# Exploring a minibinder's interface with a DUF3088 protein

The starting design is a 94-residue helical minibinder that rests its second helix against loops of the target, a bacterial DUF3088 domain-containing protein. Every structure and binding outcome here comes from computational prediction rather than measurement.

Target sequence: MTRDKLFLLRPDFEDPAYPGQRFYCWHCALLEGVLASFPALAEKLDIERVEWPRPRHPVIAMVGEANQSLPLLVLANGQTSERQSGTFEGRAFINDKDRILVALSERHGFPHPHP

Starting design: GREAEFERELASLQRSLANAAEVLRSLDSVSSEQVGNVLYLFEKLYALARQNPRYGRVAELALEYARRIKAGGETARSLLAMVEDLREEIRRAQ

Modelled complex:
């Protein structure tokens, strides 16, 4: 894996706990807005959108069954970050939206979130 | 065989539960996505454990905790306690 990989939840999904309602993940929507605002920088990332229901096989293959929460940034092979949430089989990952935003600034030159 | 596959799946789930506990220890609060991870693991553990009478108590506890999570209102601390309870129950059955 040569690029950082960003997993995002595809919007407009159902949750059986709330029958009859449609949802989007607002953390993922925030990141979609950042990507849309800076498309040249977004090209530095491998972006994969995943359906809401578990099991989320593409995510599991990268970071394991315990770490399926999105948004998720998986660092390129051999890379680390002071922002990382953990590792899985040597792959570093960040599963917190605020840490992801900081890492995007540090690693890829995205403007900083305004305080 | 079936027994070897069961043991491989159980070992994998035990690792996943340990990872989940580590994540939960680091959290002040949980998001719906993080709760969903724990629920997924408990439902998978139930499905596996119910196949083997040796793990019947594990299956009962996993099902009970999955129902509690679905009812809502769990915290990082309460989820961690459930994960640790299940890890201990697995050890007792082994």
């Amino acid at each position: 894996m040569t690029r950082d990989k960003l997993f995002l939840l595809r919007p407009d999904f159902e949750d059986p706990a709330y029958p009859g309602q449609r949802f989007y993940c607002w953390h993922c929507a925030l990141l979609e807005g950042v990507l849309a605002s800076f498309p040249a920088l977004a090209e530095k990332l491998d972006i994969e959108r995943v359906e809401w229901p578990r099991p989320r096989h593409p995510v599991i293959a990268m970071v394991g069954e315990a770490n399926q929460s999105l948004p998720l940034l998986v660092l390129a092979n051999g890379q680390t970050s002071e922002r990382q949430s953990g590792t899985f089989e040597g792959r570093a990952f960040i599963n917190d939206k605020d840490r992801i935003l900081v890492a995007l600034s540090e690693r890829h030159g995205f403007p900083h979130p305004h305080p | 065989g079936r027994e070897a596959e069961f043991e491989r799946e159980l070992a994998s789930l035990q690792r996943s539960l340990a990872n989940a506990a580590e994540v939960l220890r680091s959290l002040d609060s949980v998001s719906s996505e993080q709760v969903g991870n724990v629920l997924y693991l408990f439902e998978k553990l139930y499905a596996l454990a119910r196949q083997n009478p040796r793990y019947g108590r594990v299956a009962e506890l996993a099902l009970e905790y999955a129902r509690r999570i679905k009812a809502g209102g769990e915290t990082a601390r309460s989820l961690l306690a459930m994960v640790e309870d299940l890890r201990e129950e697995i050890r007792r059955a082994q």

The binder's Glu33 forms salt bridges with target Arg54 and Arg56, lies against Ser69 and hydrogen-bonds to the Leu70 backbone. One turn along, binder Asn37 hydrogen-bonds to target Arg54 and the backbone of Ala66 and Ser69. The binder's Tyr40, Leu41 and Lys44 gather around target Glu65.

Each candidate is built on the running best, initially this design, and compared with it. Mutations always refer to the binder.

## Helix 2 and the target's arginines

Would Glu33Ile disrupt binding to the target?

Prediction: Yes, binding is severely disrupted. Isoleucine has no charge to pair with the target's arginines, and its side chain cannot accept a hydrogen bond. That probably explains why no reliable bound arrangement emerges.

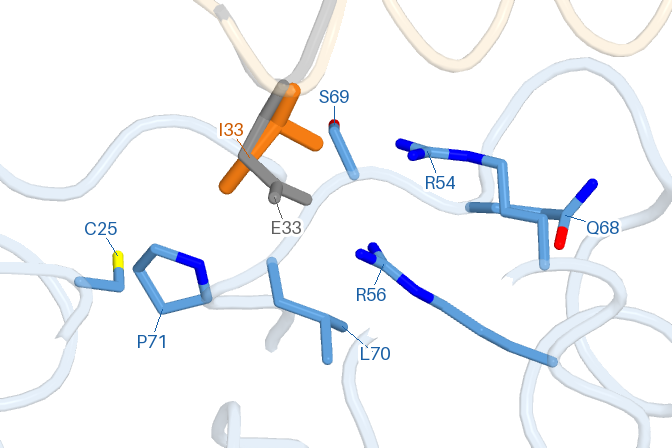
Glu33Ile is overlaid on the earlier pose near target Arg54, Arg56 and Leu70, with the old side chain gray, the new one orange and target residues blue. In every panel, a dashed line is a polar contact in that particular model; a bond that most other predictions lack is treated as absent in the text.

Does the variant with Gly36Tyr and Tyr40Asp lose affinity?

Prediction: Yes, much affinity is lost, and the binder cannot be placed with confidence. Binder Tyr40 normally lies against target Arg54, Pro55 and Glu65. Aspartate would remove that ring and might repel Glu65, while a tyrosine replacing tiny Gly36 could crowd target Arg54. Either mutation could be responsible.

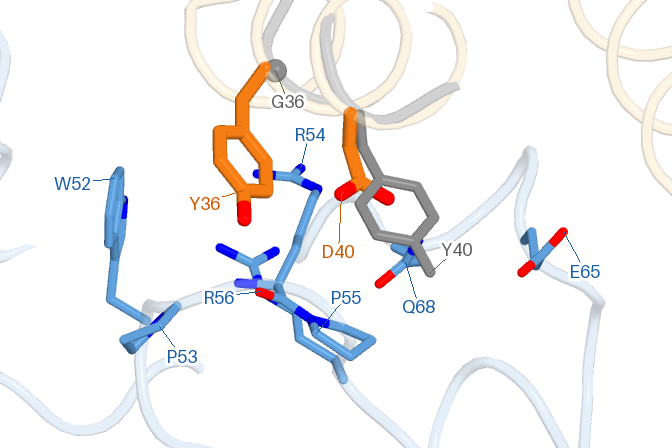
Gly36Tyr and Tyr40Asp are overlaid on the earlier pose near target Arg54, Pro55 and Glu65.

What is Asn37Asp likely to do to binding?

Prediction: Likely enhance it greatly. The hydrogen bond to target Arg54 becomes a salt bridge, and the aspartate nestles along the target loop from Ala66 to Ser69, hydrogen-bonding to the Gln68 and Ser69 backbone. Binder Gln34 also reaches the backbone of target Asn95. Adding negative charge with little change in shape seems to suit this site, and the candidate becomes the running best.

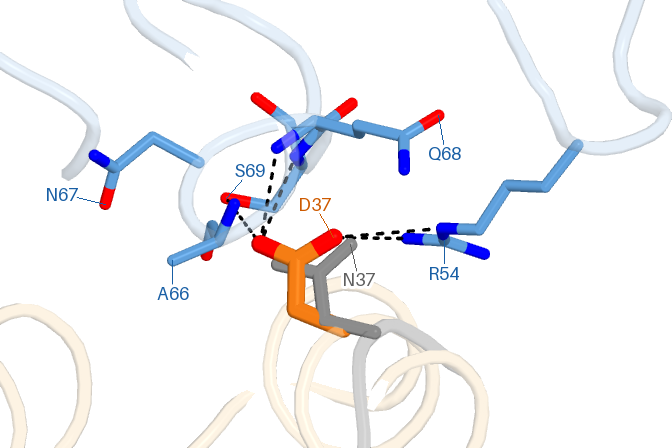
Asn37Asp is shown with target Arg54 and the loop from Ala66 to Ser69.

Is binding preserved, improved or reduced following Glu33Val and Asp37Glu?

Prediction: Sharply reduced, with no dependable placement on the target. Valine cannot keep the salt bridges to target Arg54 and Arg56. Glutamate retains the charge at binder position 37 but may be too long for the site, although this pairing cannot establish that.

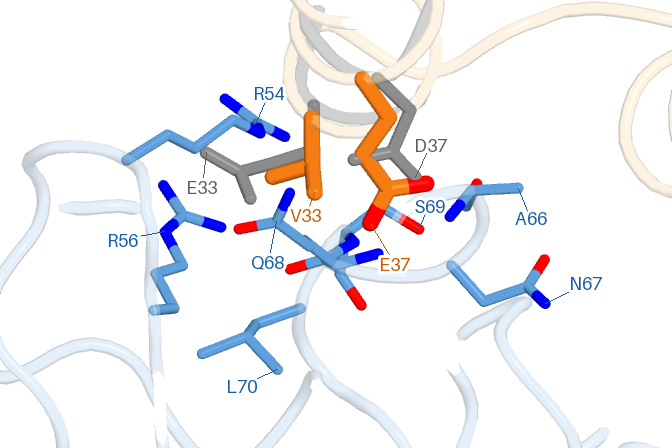
Glu33Val and Asp37Glu are overlaid on the earlier pose near target Arg54, Arg56 and Ser69.

Does combining Ala20Phe with Asp37Val reduce binding?

Prediction: Yes, it reduces it greatly. Phenylalanine rests against target Ala66, which alanine only grazes. Valine also touches Ala66 but gives up the salt bridge to target Arg54 and the hydrogen bonds to the loop. Those losses are the likelier cause, though neither mutation is tried alone.

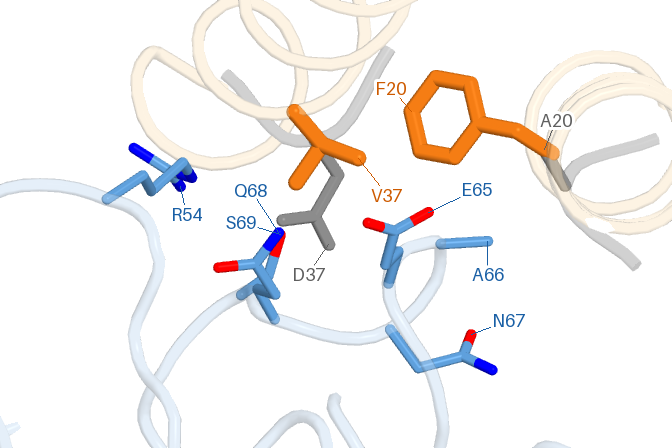
Ala20Phe and Asp37Val are shown with target Arg54, Ala66 and Ser69.

## The rim and the positions beyond it

Would the binder bind better or worse after Leu27Gln?

Prediction: Better. Leucine in this binder loop has no lasting contact with the target, and glutamine only brushes target Asn95. A few contacts elsewhere disappear, including binder Gln34's hydrogen bond. A polar residue may suit the loop, but the contacts do not explain the gain. Gln27 joins Asp37 in the running best.

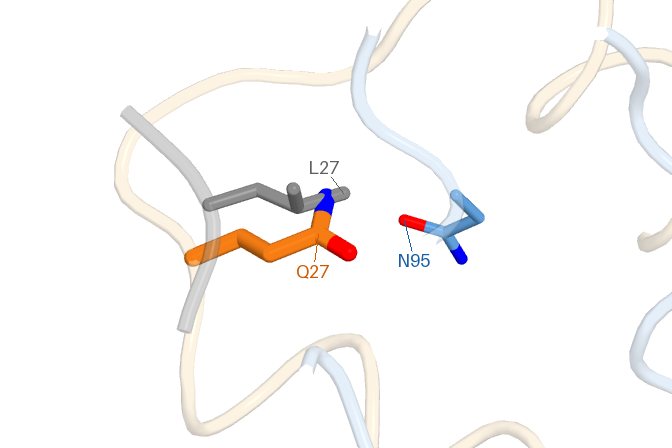
Leu27Gln is shown beside target Asn95.

Would Tyr46His disrupt binding?

Prediction: No, binding looks undisturbed. Neither ring steadily engages the target. Binder Asn19 picks up contact with target Ala66 and a hydrogen bond to Asn67, without evident benefit, so the running best stays unchanged.

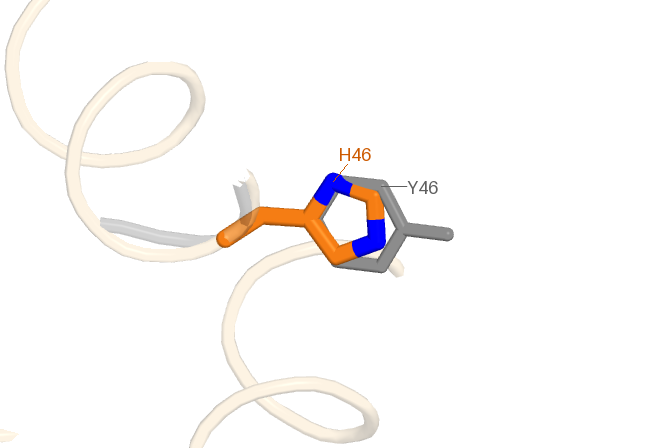
Tyr46His is shown with no target residue close enough to draw.

Does the Asn19Tyr variant lose affinity?

Prediction: Yes, affinity is lost. This helix 1 asparagine lightly touches target Ala66 and Phe88, whereas tyrosine settles against Phe88. Pairing aromatic rings is often favorable, but a small polar side chain may fit this edge better. The contacts alone leave the loss unexplained.

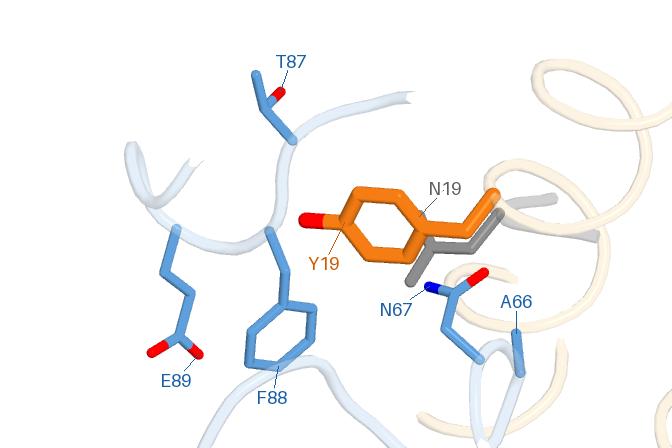
Asn19Tyr is shown with target Ala66, Asn67, Thr87 and Phe88.

What are Arg50Ala and Glu74Gln together likely to do to binding?

Prediction: Likely nothing. Both positions, in helix 2 and a binder loop respectively, lack stable target contacts before and after. The hydrogen bond from binder Asn19 to target Asn67 appears again, and neither mutation is kept.

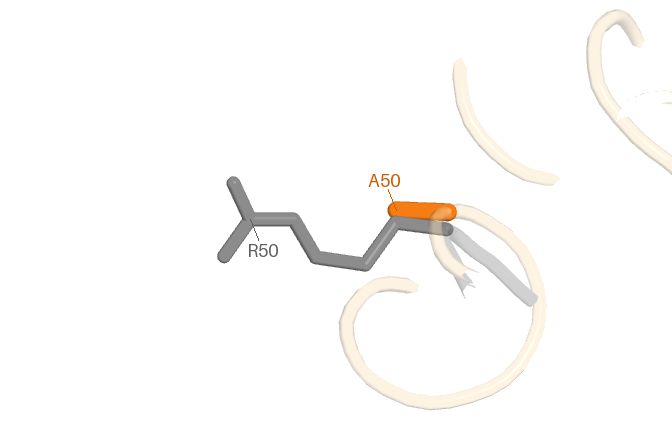
Arg50Ala is shown with no target residue close enough to draw.

## Helix 2 and helix 4

Is binding preserved, improved or reduced following Gln34Leu and Asp37Lys?

Prediction: Greatly reduced, and no convincing complex forms. Binder Gln34 only skims target Ser69 and Asn95, while Asp37 pairs with target Arg54. Lysine would put a positive charge beside that arginine, making repulsion a plausible cause, though leucine may contribute.

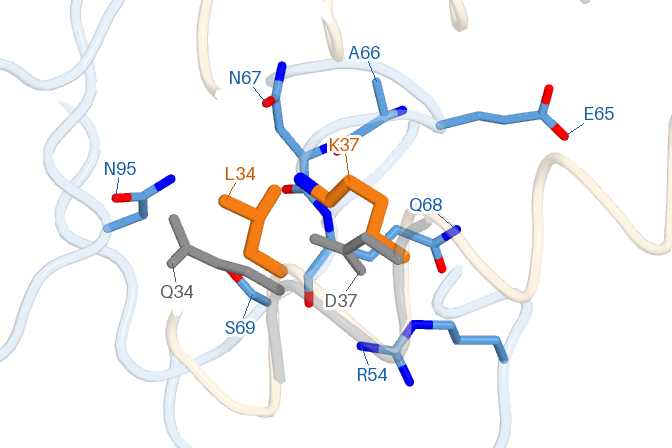
Gln34Leu and Asp37Lys are overlaid on the earlier pose near target Arg54, Ser69 and Asn95.

Does combining Tyr46His with Ala76Leu reduce binding?

Prediction: No, it increases it. Neither position holds a target contact before or after, but binder Asn19 gains hydrogen bonds to target Asn67 and the Thr87 backbone. Since Tyr46His alone changes little, Leu76 in helix 4 appears to make the difference, by itself or with His46, perhaps by adjusting the binder's fold. Both enter the running best.

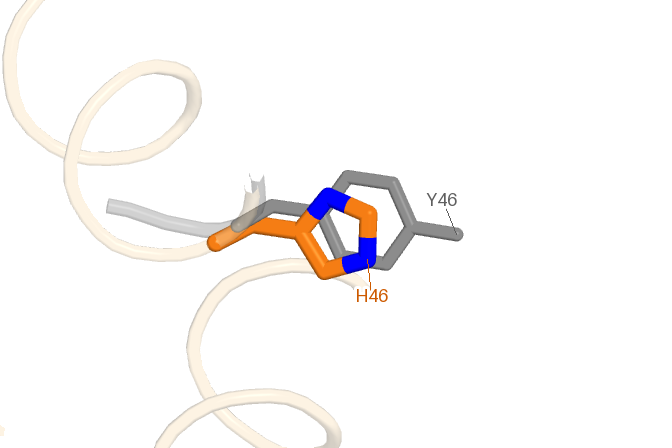
Tyr46His, one mutation of the pair, is shown with no target residue close enough to draw.

## Helix 1, its loop and the surrounding helices

Would the binder bind better or worse after Val23Leu?

Prediction: Neither, it should be similar. Both side chains only graze target Asn67, Ser85 and Asn95, and the mutation is not kept. Binder Asn19 loses its new hydrogen bonds at no clear cost, which suggests they are dispensable.

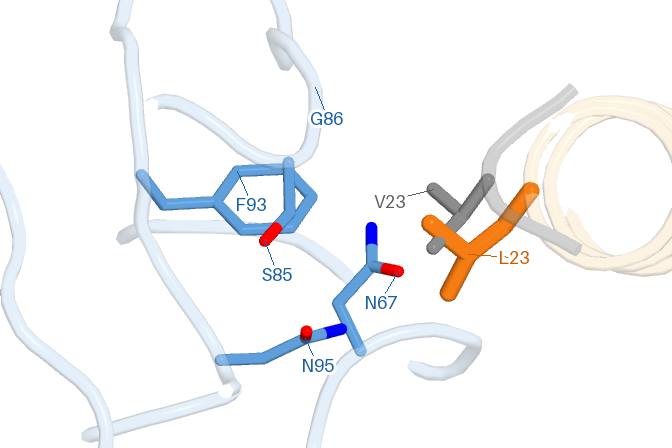
Val23Leu is shown with target Asn67, Ser85, Phe93 and Asn95.

Would Ser26Asp with Gln27Tyr disrupt binding?

Prediction: No, binding looks about the same. Where the old residues make only glancing contact, aspartate forms a salt bridge with target Arg99, and tyrosine hydrogen-bonds to target Ser85 and Asn95 while leaning on Asp96 and Arg99. The cost of stripping water from these polar groups may offset the new interactions. The running best stands.

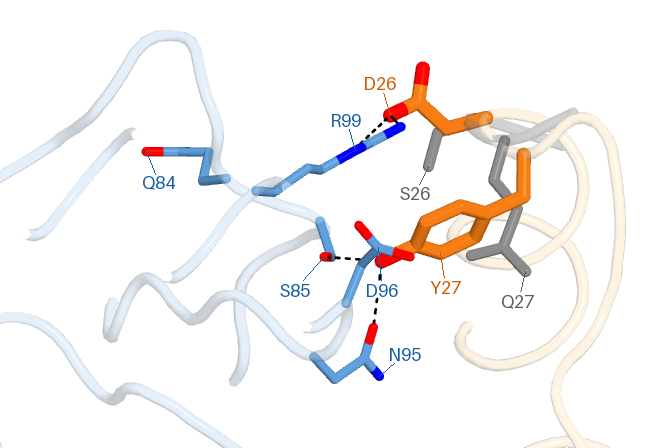
Ser26Asp and Gln27Tyr are shown with target Ser85, Asn95, Asp96 and Arg99.

Does the variant with Gln27Tyr and Glu33Phe lose affinity?

Prediction: Yes, affinity is lost. Tyrosine again engages target Asn95 and Asp96, but phenylalanine finds no lasting contact to replace the salt bridges to target Arg54 and Arg56. Binder Tyr40 also loses contact with target Pro55 and its hydrogen bond to Glu65. Removing Glu33 is the likely cause. The drop is smaller than with its earlier replacements, possibly because the added rim contacts cushion it.

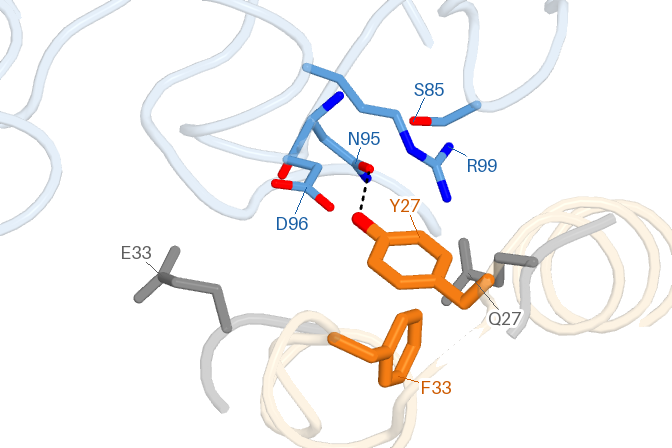
Gln27Tyr and Glu33Phe are shown with target Ser85, Asn95, Asp96 and Arg99, the old binder overlaid on the new pose.

What is Ser16Ala likely to do to binding?

Prediction: Likely nothing. Alanine sits against target Glu65, which serine scarcely reaches, while binder Tyr40 loses its hydrogen bond and packing with that glutamate. These changes may cancel, and the running best keeps Ser16.

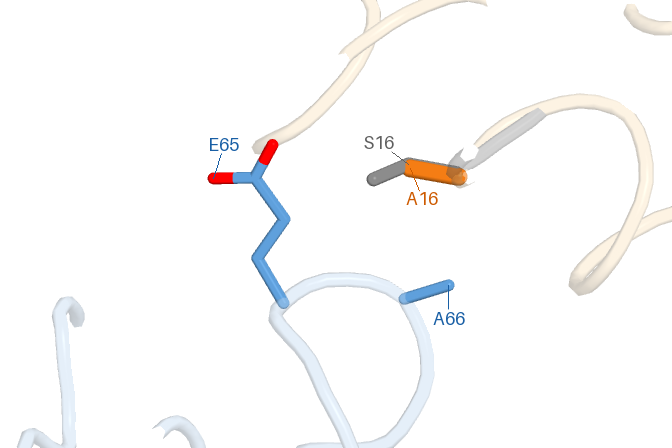
Ser16Ala is shown with target Glu65 and Ala66.

Is binding preserved, improved or reduced following Ser78Glu?

Prediction: Preserved. Neither residue at this helix 4 position maintains contact with the target, so the added charge presumably has no partner there. The mutation is not carried forward.

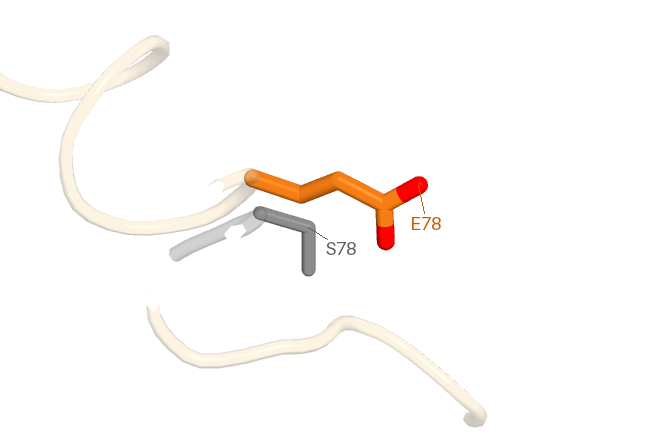
Ser78Glu is shown with no target residue close enough to draw.

## The whole interface

The overall best design carries Leu27Gln, Asn37Asp, Tyr46His and Ala76Leu. It is predicted to bind far better than the starting design, and its interface is modelled with confidence.

Final design: GREAEFERELASLQRSLANAAEVLRSQDSVSSEQVGDVLYLFEKLHALARQNPRYGRVAELALEYARRIKAGGETLRSLLAMVEDLREEIRRAQ

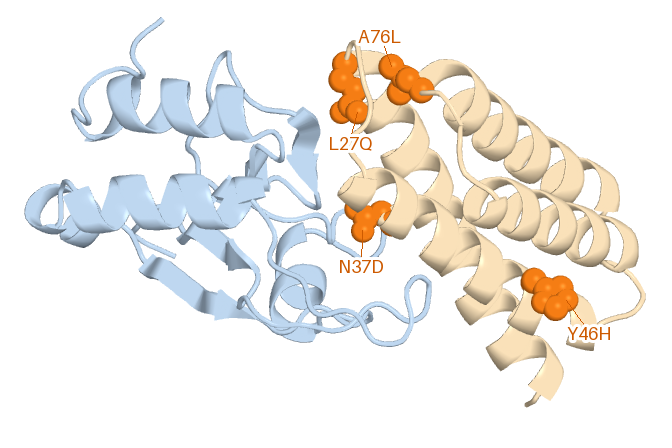
The final complex is shown with the target pale blue, the binder pale orange and the side chains that differ from the start as orange spheres.

Above all, the predictions favor acidic side chains on helix 2. Binder position 33 suits a glutamate that reaches target Arg54 and Arg56. Position 37 suits an aspartate that pairs with target Arg54 and hydrogen-bonds to the Gln68 and Ser69 backbone. The binder's aromatic Tyr40, hydrophobic Leu41 and positive Lys44 complete the interface around target Glu65, although none is varied alone.

Outside this core, the predictions favor asparagine over tyrosine at binder position 19, glutamine over leucine at 27, and Leu76 alongside His46. Extra rim contacts do not reliably improve predicted binding. The changes to avoid are hydrophobic replacements for Glu33 and, on the evidence of paired mutations, valine or lysine at 37 and a bulky residue at 36 combined with an acid at 40.